# Side-chain substitutions in a nanobody against a cupin type-2 domain

The target is a cupin type-2 domain-containing protein, possibly represented here by a single domain. The site combines strands and loops, with several acidic side chains, some arginines and a tryptophan.

Target sequence: MSNAKDYPYATHLDVKFPGLSIVDVPALVRACTDRWYNQTLCRVNDSVVRLGVMEGEYHWHKHENDDEFFFVLEGHFIIDLEDRSIDLRPREGFVVPKGVVHCTRAPERAVILMVETAAVVPTGDA

Starting nanobody (VHH, 121 residues): QVQLQESGGGLVQAGGSLRLSCAASGRTSGISRMGWYRQAPGKERELVATINRGGSIYYADSVRGRFTIARDNAKNTVYLQMNSLNPEDTAVYYCNAAVDTGDRHVTGRYWGQGTQVTVSS

Co-folded model of the target and the binder:
Amino acid sequence: MSNAKDYPYATHLDVKFPGLSIVDVPALVRACTDRWYNQTLCRVNDSVVRLGVMEGEYHWHKHENDDEFFFVLEGHFIIDLEDRSIDLRPREGFVVPKGVVHCTRAPERAVILMVETAAVVPTGDA
Amino acid sequence: QVQLQESGGGLVQAGGSLRLSCAASGRTSGISRMGWYRQAPGKERELVATINRGGSIYYADSVRGRFTIARDNAKNTVYLQMNSLNPEDTAVYYCNAAVDTGDRHVTGRYWGQGTQVTVSS
Repeated sequence: MSNAKDYPYATHLDVKFPGLSIVDVPALVRACTDRWYNQTLCRVNDSVVRLGVMEGEYHWHKHENDDEFFFVLEGHFIIDLEDRSIDLRPREGFVVPKGVVHCTRAPERAVILMVETAAVVPTGDA
Repeated sequence: QVQLQESGGGLVQAGGSLRLSCAASGRTSGISRMGWYRQAPGKERELVATINRGGSIYYADSVRGRFTIARDNAKNTVYLQMNSLNPEDTAVYYCNAAVDTGDRHVTGRYWGQGTQVTVSS
């Protein structure tokens, strides 16, 4: 086993929109020039909603204690599972349950929402 | 329309090493991922290691630190270096390739015929 690769991005954990504020996704998407950029929009109870502007692929990982919901706003987002791949189009969503190993990728620029617990380790537990 | 040819299996004593190879031929341009699965007698087939086109690698916990997967893009070949083998690694090892089809109702997954790895104590 080699050292884990340096991951191509960090998840930005600061919550950008407090309660009673419009979550201005279009402005954030327009401002984003990175290939893979994951940021936190808002908190709802013990969960957060994150915004990803993504092109490329993430690493294989799993979250032992946290489900992840992915919802596509723009483009084409693929979730590789052990036995199949899930091809999500705009306005489609998918839950990866806790304990399920997966790798996410966007062959071309995609914009997605994610809902997950605030305590999640974004790079995965394993 | 992808064909996979495995090689490198065989009999080895515990603590030994083997290197498996899998060459892909046919319509290989769409391959998004290649990897290795294994199936021991009486057990379900399990993922051992996989490498994505972009270089992302996964190892099952049971092989992490002992096995290394690598891909030679020029030859469309994936290798699995298996070190510190133990009898529990005994299984038929299957190469797998996944292809993005663009049609989510069509699974583009291809399997080799398998190669036996036997680790004697």

Numbering is sequential along each chain and follows no antibody scheme. Initially, the binder's CDR2 lies against target E57, Y58 and W60, its CDR1 and framework reach target L81 and E82, and its CDR3 meets target D87, R89, E92 and R105.

All structures and binding effects here are computed predictions, not measurements. Substitutions are always in the binder, and each variant is compared with the working design, the best so far.

## S to H at position 56, Y to N at position 58, R to G at position 109

In CDR2, binder S56 hydrogen-bonds to the backbone of target Y58, and binder Y58 packs on target W60 and V101. In CDR3, R109 bonds to the target E82 backbone and lies against target D83.

The predicted effect is strongly negative, with no reliable pose. Shrinking two packing side chains together may remove too much support.

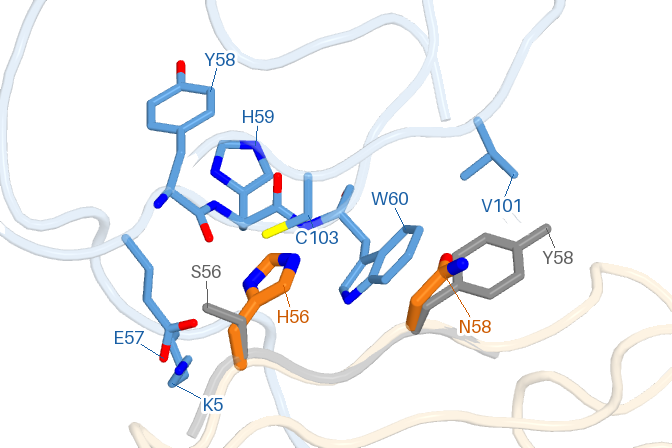
S to H at position 56 and Y to N at position 58, overlaid on the earlier pose near target Y58, W60 and V101, with old side chains gray, new ones orange and target residues blue. Only one of the repeated predictions is pictured each time, with dashes for its possible hydrogen bonds; some don't hold up in repeat predictions, and the text doesn't count them.

## N to F at position 52, S to N at position 56, R to L at position 109

Binder N52, in CDR2, packs against and hydrogen-bonds to target E57 and W60. Binder S56 and R109 each bond to target backbone.

The result is a large negative predicted effect and an uncertain placement. Phenylalanine and leucine cannot make side-chain hydrogen bonds, and the ring may also crowd the site.

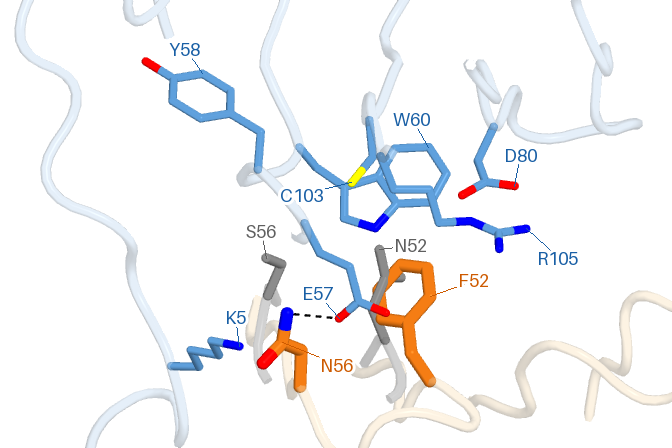
N to F at position 52 and S to N at position 56, near target E57, Y58 and W60.

## R to Y at position 33, G to W at position 55, S to L at position 56

Binder R33, in CDR1, rests on target W60 and bonds to the target L81 backbone. The backbone of binder G55 bonds to target E57, and binder S56 to the target Y58 backbone.

Here the predicted effect is sharply negative, and the complex is poorly defined. Losing a positive charge beside acidic residues could contribute, as could the added bulk in CDR2.

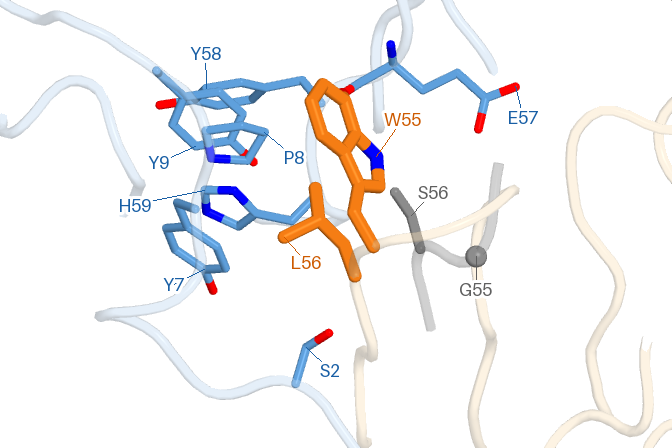
G to W at position 55 and S to L at position 56, near target Y7, E57 and Y58.

## G to D at position 54, S to N at position 56, G to N at position 102

Both binder glycines hydrogen-bond through their backbones, G54 to target E57 and G102, in CDR3, to target R89. Binder S56 bonds to the target Y58 backbone.

The predicted effect is strongly negative, without a dependable pose. One possible cause is repulsion between the new aspartate and target E57.

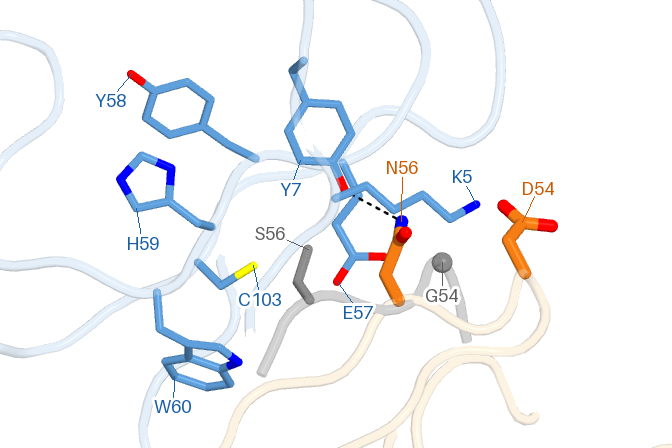
G to D at position 54 and S to N at position 56, near target E57 and Y58.

## T to S at position 101, R to H at position 109

Binder T101, in CDR3, has no persistent target contact, while binder R109 touches target E82 and D83.

This pair has a large negative predicted effect, leaving the binding mode unresolved. Histidine is shorter and mostly neutral, so it may not replace arginine at this acidic loop. The starting design remains the working design.

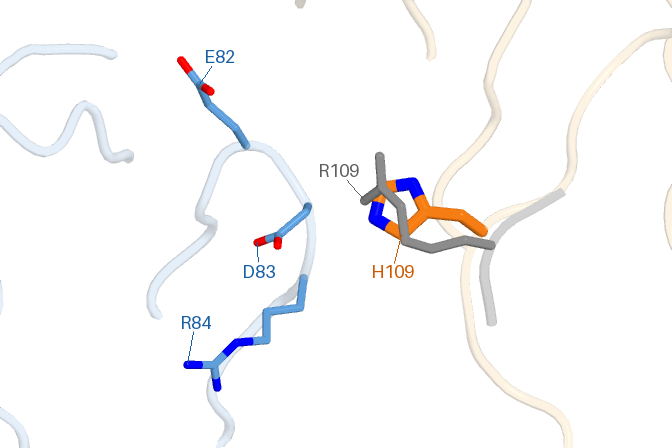
R to H at position 109, overlaid on the earlier pose beside target E82, D83 and R84.

## N to L at position 52, S to V at position 56, Y to H at position 58

All three lie in CDR2. Binder N52 contacts target E57 and W60, binder S56 the target Y58 backbone, and binder Y58 target W60 and V101.

The predicted effect is positive, and this variant becomes the working design. Binder L52 and V56 both pack on target E57. Binder H58 keeps the tyrosine's packing partners and also packs against and hydrogen-bonds to target E82.

Elsewhere, binder S32 gains a hydrogen bond to target R105, and binder R33 gains a salt bridge with target D80 and a bond to the target E82 backbone. Binder G55 loses its bond to target E57, and binder R109 its packing on target D83. The gain may reflect a reseated interface, with no single substitution identifiable as the cause.

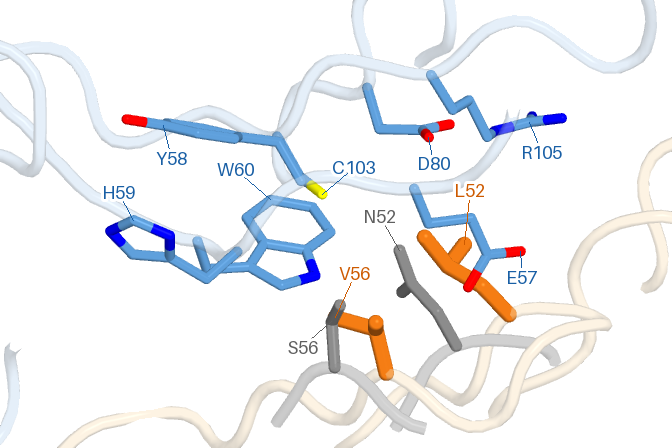
N to L at position 52 and S to V at position 56, near target E57, W60 and R105.

## S to W at position 32, L to W at position 52, R to K at position 53

Binder S32, in CDR1, hydrogen-bonds to target R105. Binder L52 packs on target E57, which binder R53 only grazes.

The predicted effect is heavily negative, and no trustworthy pose emerges. Two tryptophans probably need more room than this region offers.

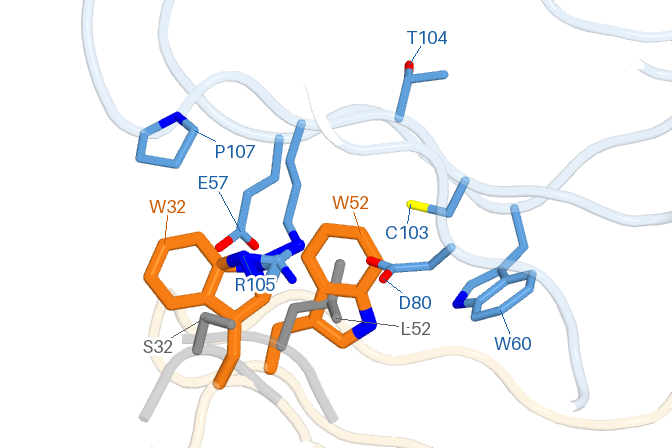
S to W at position 32 and L to W at position 52, near target E57, W60 and R105.

## L to N at position 52, T to S at position 101, R to H at position 109

Binder L52 lies against target E57. Binder T101 has no lasting partner, and binder R109 now merely brushes target D83 and R84.

A large negative effect is predicted, with the placement in doubt. Restoring asparagine may undo packing that the remodelled CDR2 depends on, though the other two substitutions cannot be excluded.

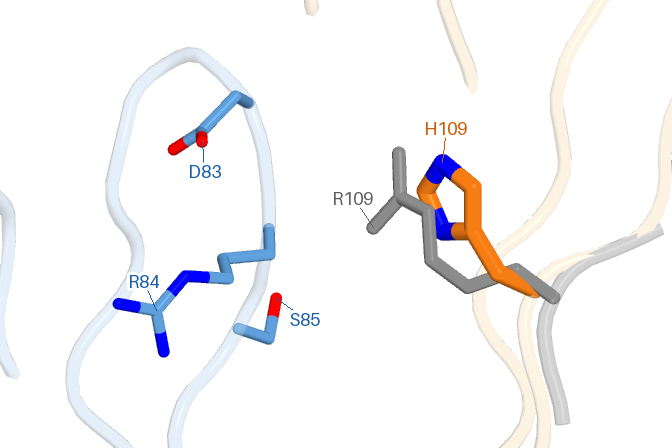
R to H at position 109, overlaid on the earlier pose beside target D83, R84 and S85.

## G to H at position 54, R to N at position 104

The backbone of binder G54 bonds to target E57, and binder R104, in CDR3, forms a salt bridge with target E92.

The predicted effect is strongly negative, and the pose is unreliable. Asparagine, short and neutral, cannot keep the salt bridge, which may account for part of the loss.

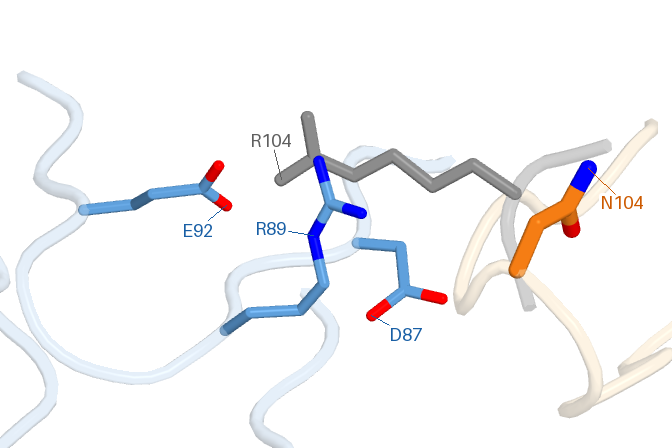
R to N at position 104, near target D87, R89 and E92.

## L to G at position 52, D to G at position 100, G to M at position 102

Binder L52 packs on target E57. In CDR3, binder D100 pairs with target R105, and the G102 backbone bonds to target R89.

Together these give a large negative predicted effect and no well-defined complex. The new glycines remove both a packing group and a charge, and may loosen their loops.

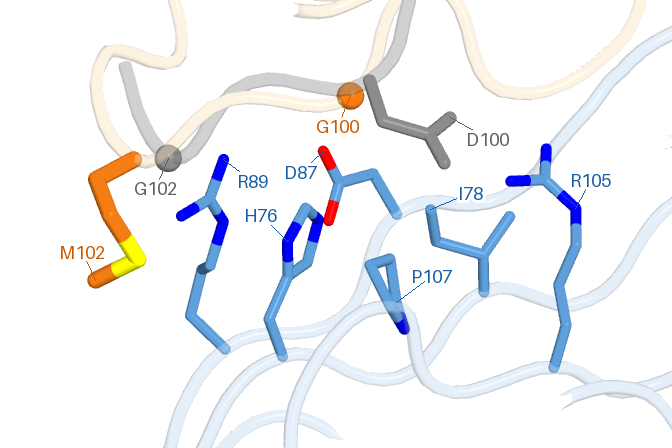
D to G at position 100 and G to M at position 102, near target I78, R89 and R105.

## V to K at position 56, H to F at position 58, D to P at position 103

Binder V56 rests on target E57. Binder H58 packs on target W60, E82 and V101 and hydrogen-bonds to E82, while binder D103 scarcely reaches target R89.

The predicted effect is sharply negative, with no convincing pose. Phenylalanine cannot keep histidine's hydrogen bond, and proline may distort CDR3.

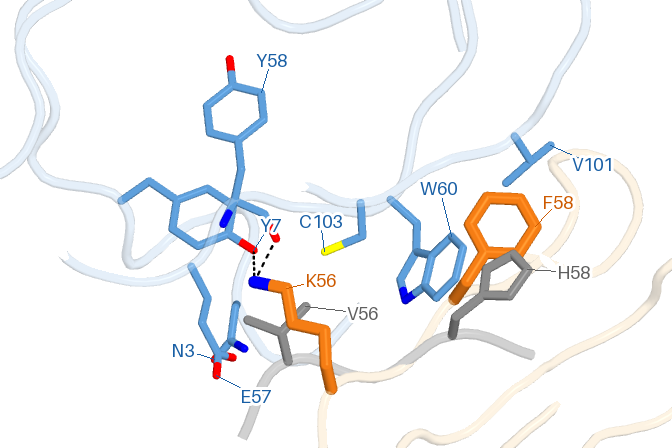
V to K at position 56 and H to F at position 58, near target E57, W60 and V101.

## S to G at position 32, V to I at position 56, R to K at position 104

Binder S32 bonds to target R105, binder V56 packs on target E57, and binder R104 pairs with target E92.

Modest as these substitutions are, the predicted effect is strongly negative and the placement uncertain. The lost hydroxyl or lysine's shorter reach could matter, but the contacts do not explain so large a drop.

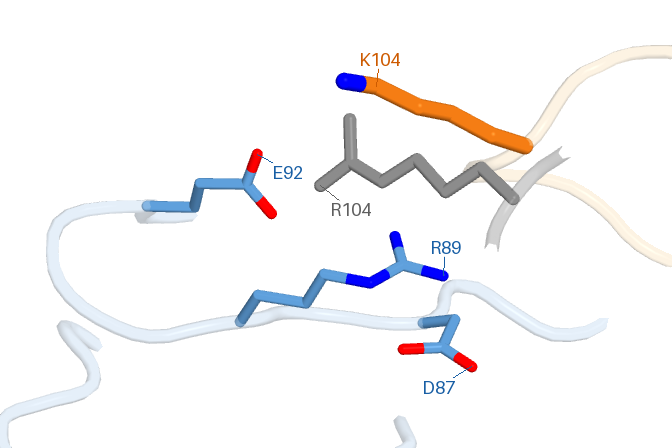
R to K at position 104, near target D87, R89 and E92.

## G to I at position 54, A to F at position 98, R to H at position 109

Binder G54 bonds to target E57 through its backbone. Binder A98, in CDR3, makes no consistent contact, and binder R109 only skims target D83 and R84.

The predicted effect is positive, so all three are carried forward. Binder I54 packs on target E57, and binder F98 on the strand residues I78 and S85 of the target. Binder H109 lies against target R84 and bonds to the target S85 backbone. Binder L52 also gains packing on target R105, and binder T107 on target D87.

The phenyl ring plausibly covers nonpolar surface that alanine could not reach, although its contribution is not isolated. Histidine at position 109 appeared in two unfavorable variants, so its value may depend on the accompanying substitutions.

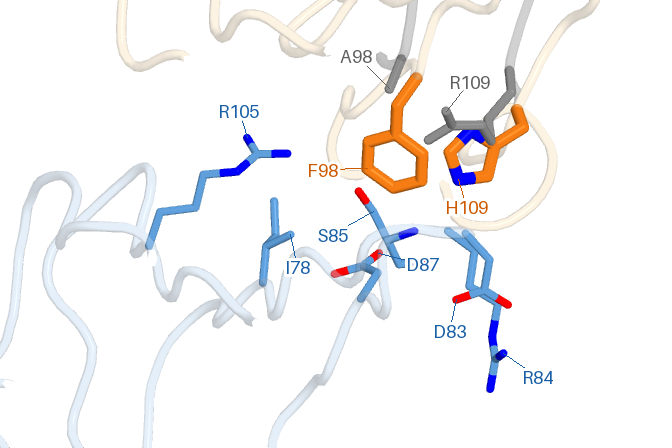
A to F at position 98 and R to H at position 109, near target I78, R84 and S85.

## I to W at position 57, T to S at position 101

Binder I57, in CDR2, makes only marginal contact with target W60, and binder T101 has no stable partner.

This pair has a positive predicted effect and joins the working design. Binder W57 packs on target M1, S2 and N3 and hydrogen-bonds to N3 through its backbone. The binder S101 backbone bonds to target R89. Nearby, binder I54 packs on target K5, and the backbones of binder G55 and Y59 bond to target N3 and M1, respectively.

The broad indole may give the target's N-terminus a surface to settle on. Serine's share is unclear, since it also occurred in two unfavorable variants.

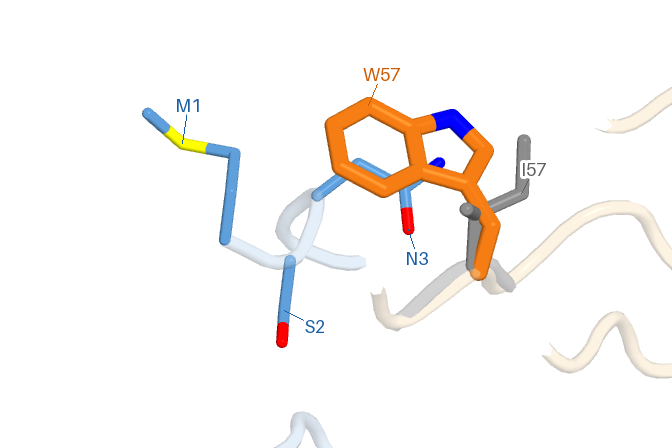
I to W at position 57, beside target M1, S2 and N3.

## R to M at position 33, W to G at position 57

Binder R33 packs on target W60 and D80, forms a salt bridge with D80, and hydrogen-bonds to target S85 and the backbones of target L81 and E82. Binder W57 lies along the target's N-terminus.

The predicted effect is strongly negative, and neither substitution is kept. Binder M33 makes only faint contact with target D80, S85 and R105, and binder G57 has no steady contact. Packing is also lost between binder Y37, T50 and I54 and target D83, W60 and K5, respectively. Removing a charged network and a broad aromatic surface together probably loosens the wider interface.

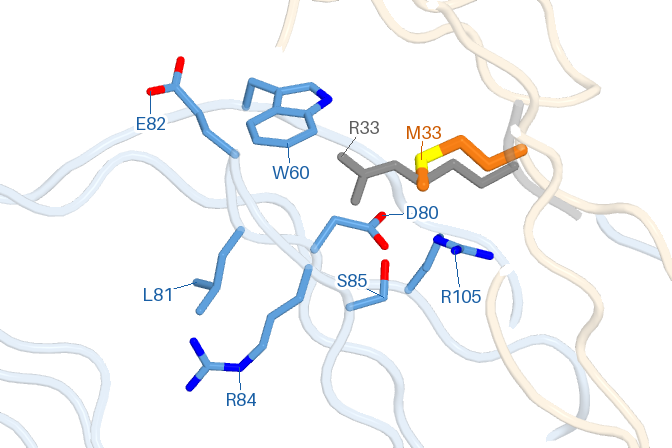
R to M at position 33, near target W60, D80, E82 and S85.

## The final design and the target's preferences

The best design overall is the variant that introduced W57 and S101. Its modelled interface is confident, and its predicted binding is far better than that of the starting nanobody.

Final sequence: QVQLQESGGGLVQAGGSLRLSCAASGRTSGISRMGWYRQAPGKERELVATILRIGVWHYADSVRGRFTIARDNAKNTVYLQMNSLNPEDTAVYYCNAFVDSGDRHVTGHYWGQGTQVTVSS

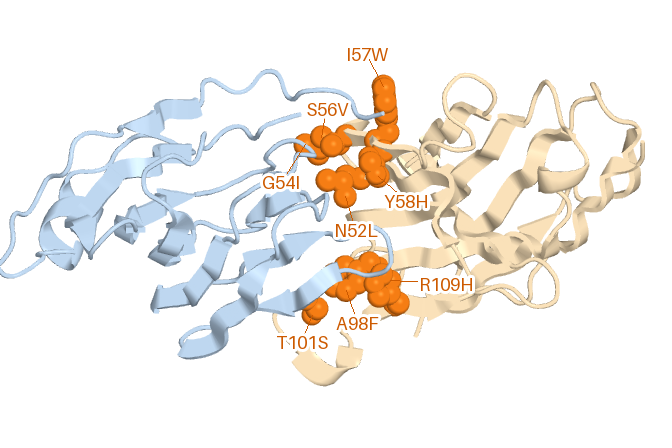
The final complex, with the target pale blue, the binder pale orange and side chains that differ from the start as orange spheres.

Every variant combined substitutions, so preferences at individual positions are inferences. The predictions favor complementary charges: binder R33 against target D80, binder D100 against target R105, and binder R104 against target D87 and E92. They also favor a small hydrogen-bonding residue, serine, at binder position 32, facing target R105.

In CDR2, the favored pattern is aliphatic L52, I54 and V56 around target E57 and K5, a large aromatic at position 57 for the target's N-terminus, and histidine at 58, which can both pack on target W60 and bond to target E82. In CDR3, it is F98 over target I78 and S85, H109 beside target R84, and a backbone at 101 and 102 available to target R89. Framework Y37 and L47 support the contact with target E82.

The predictions argue against removing the paired charges, placing bulky aromatics at binder positions 32, 52 or 55, putting an acid at 54, or reducing the packing residues at 52 and 57 to glycine.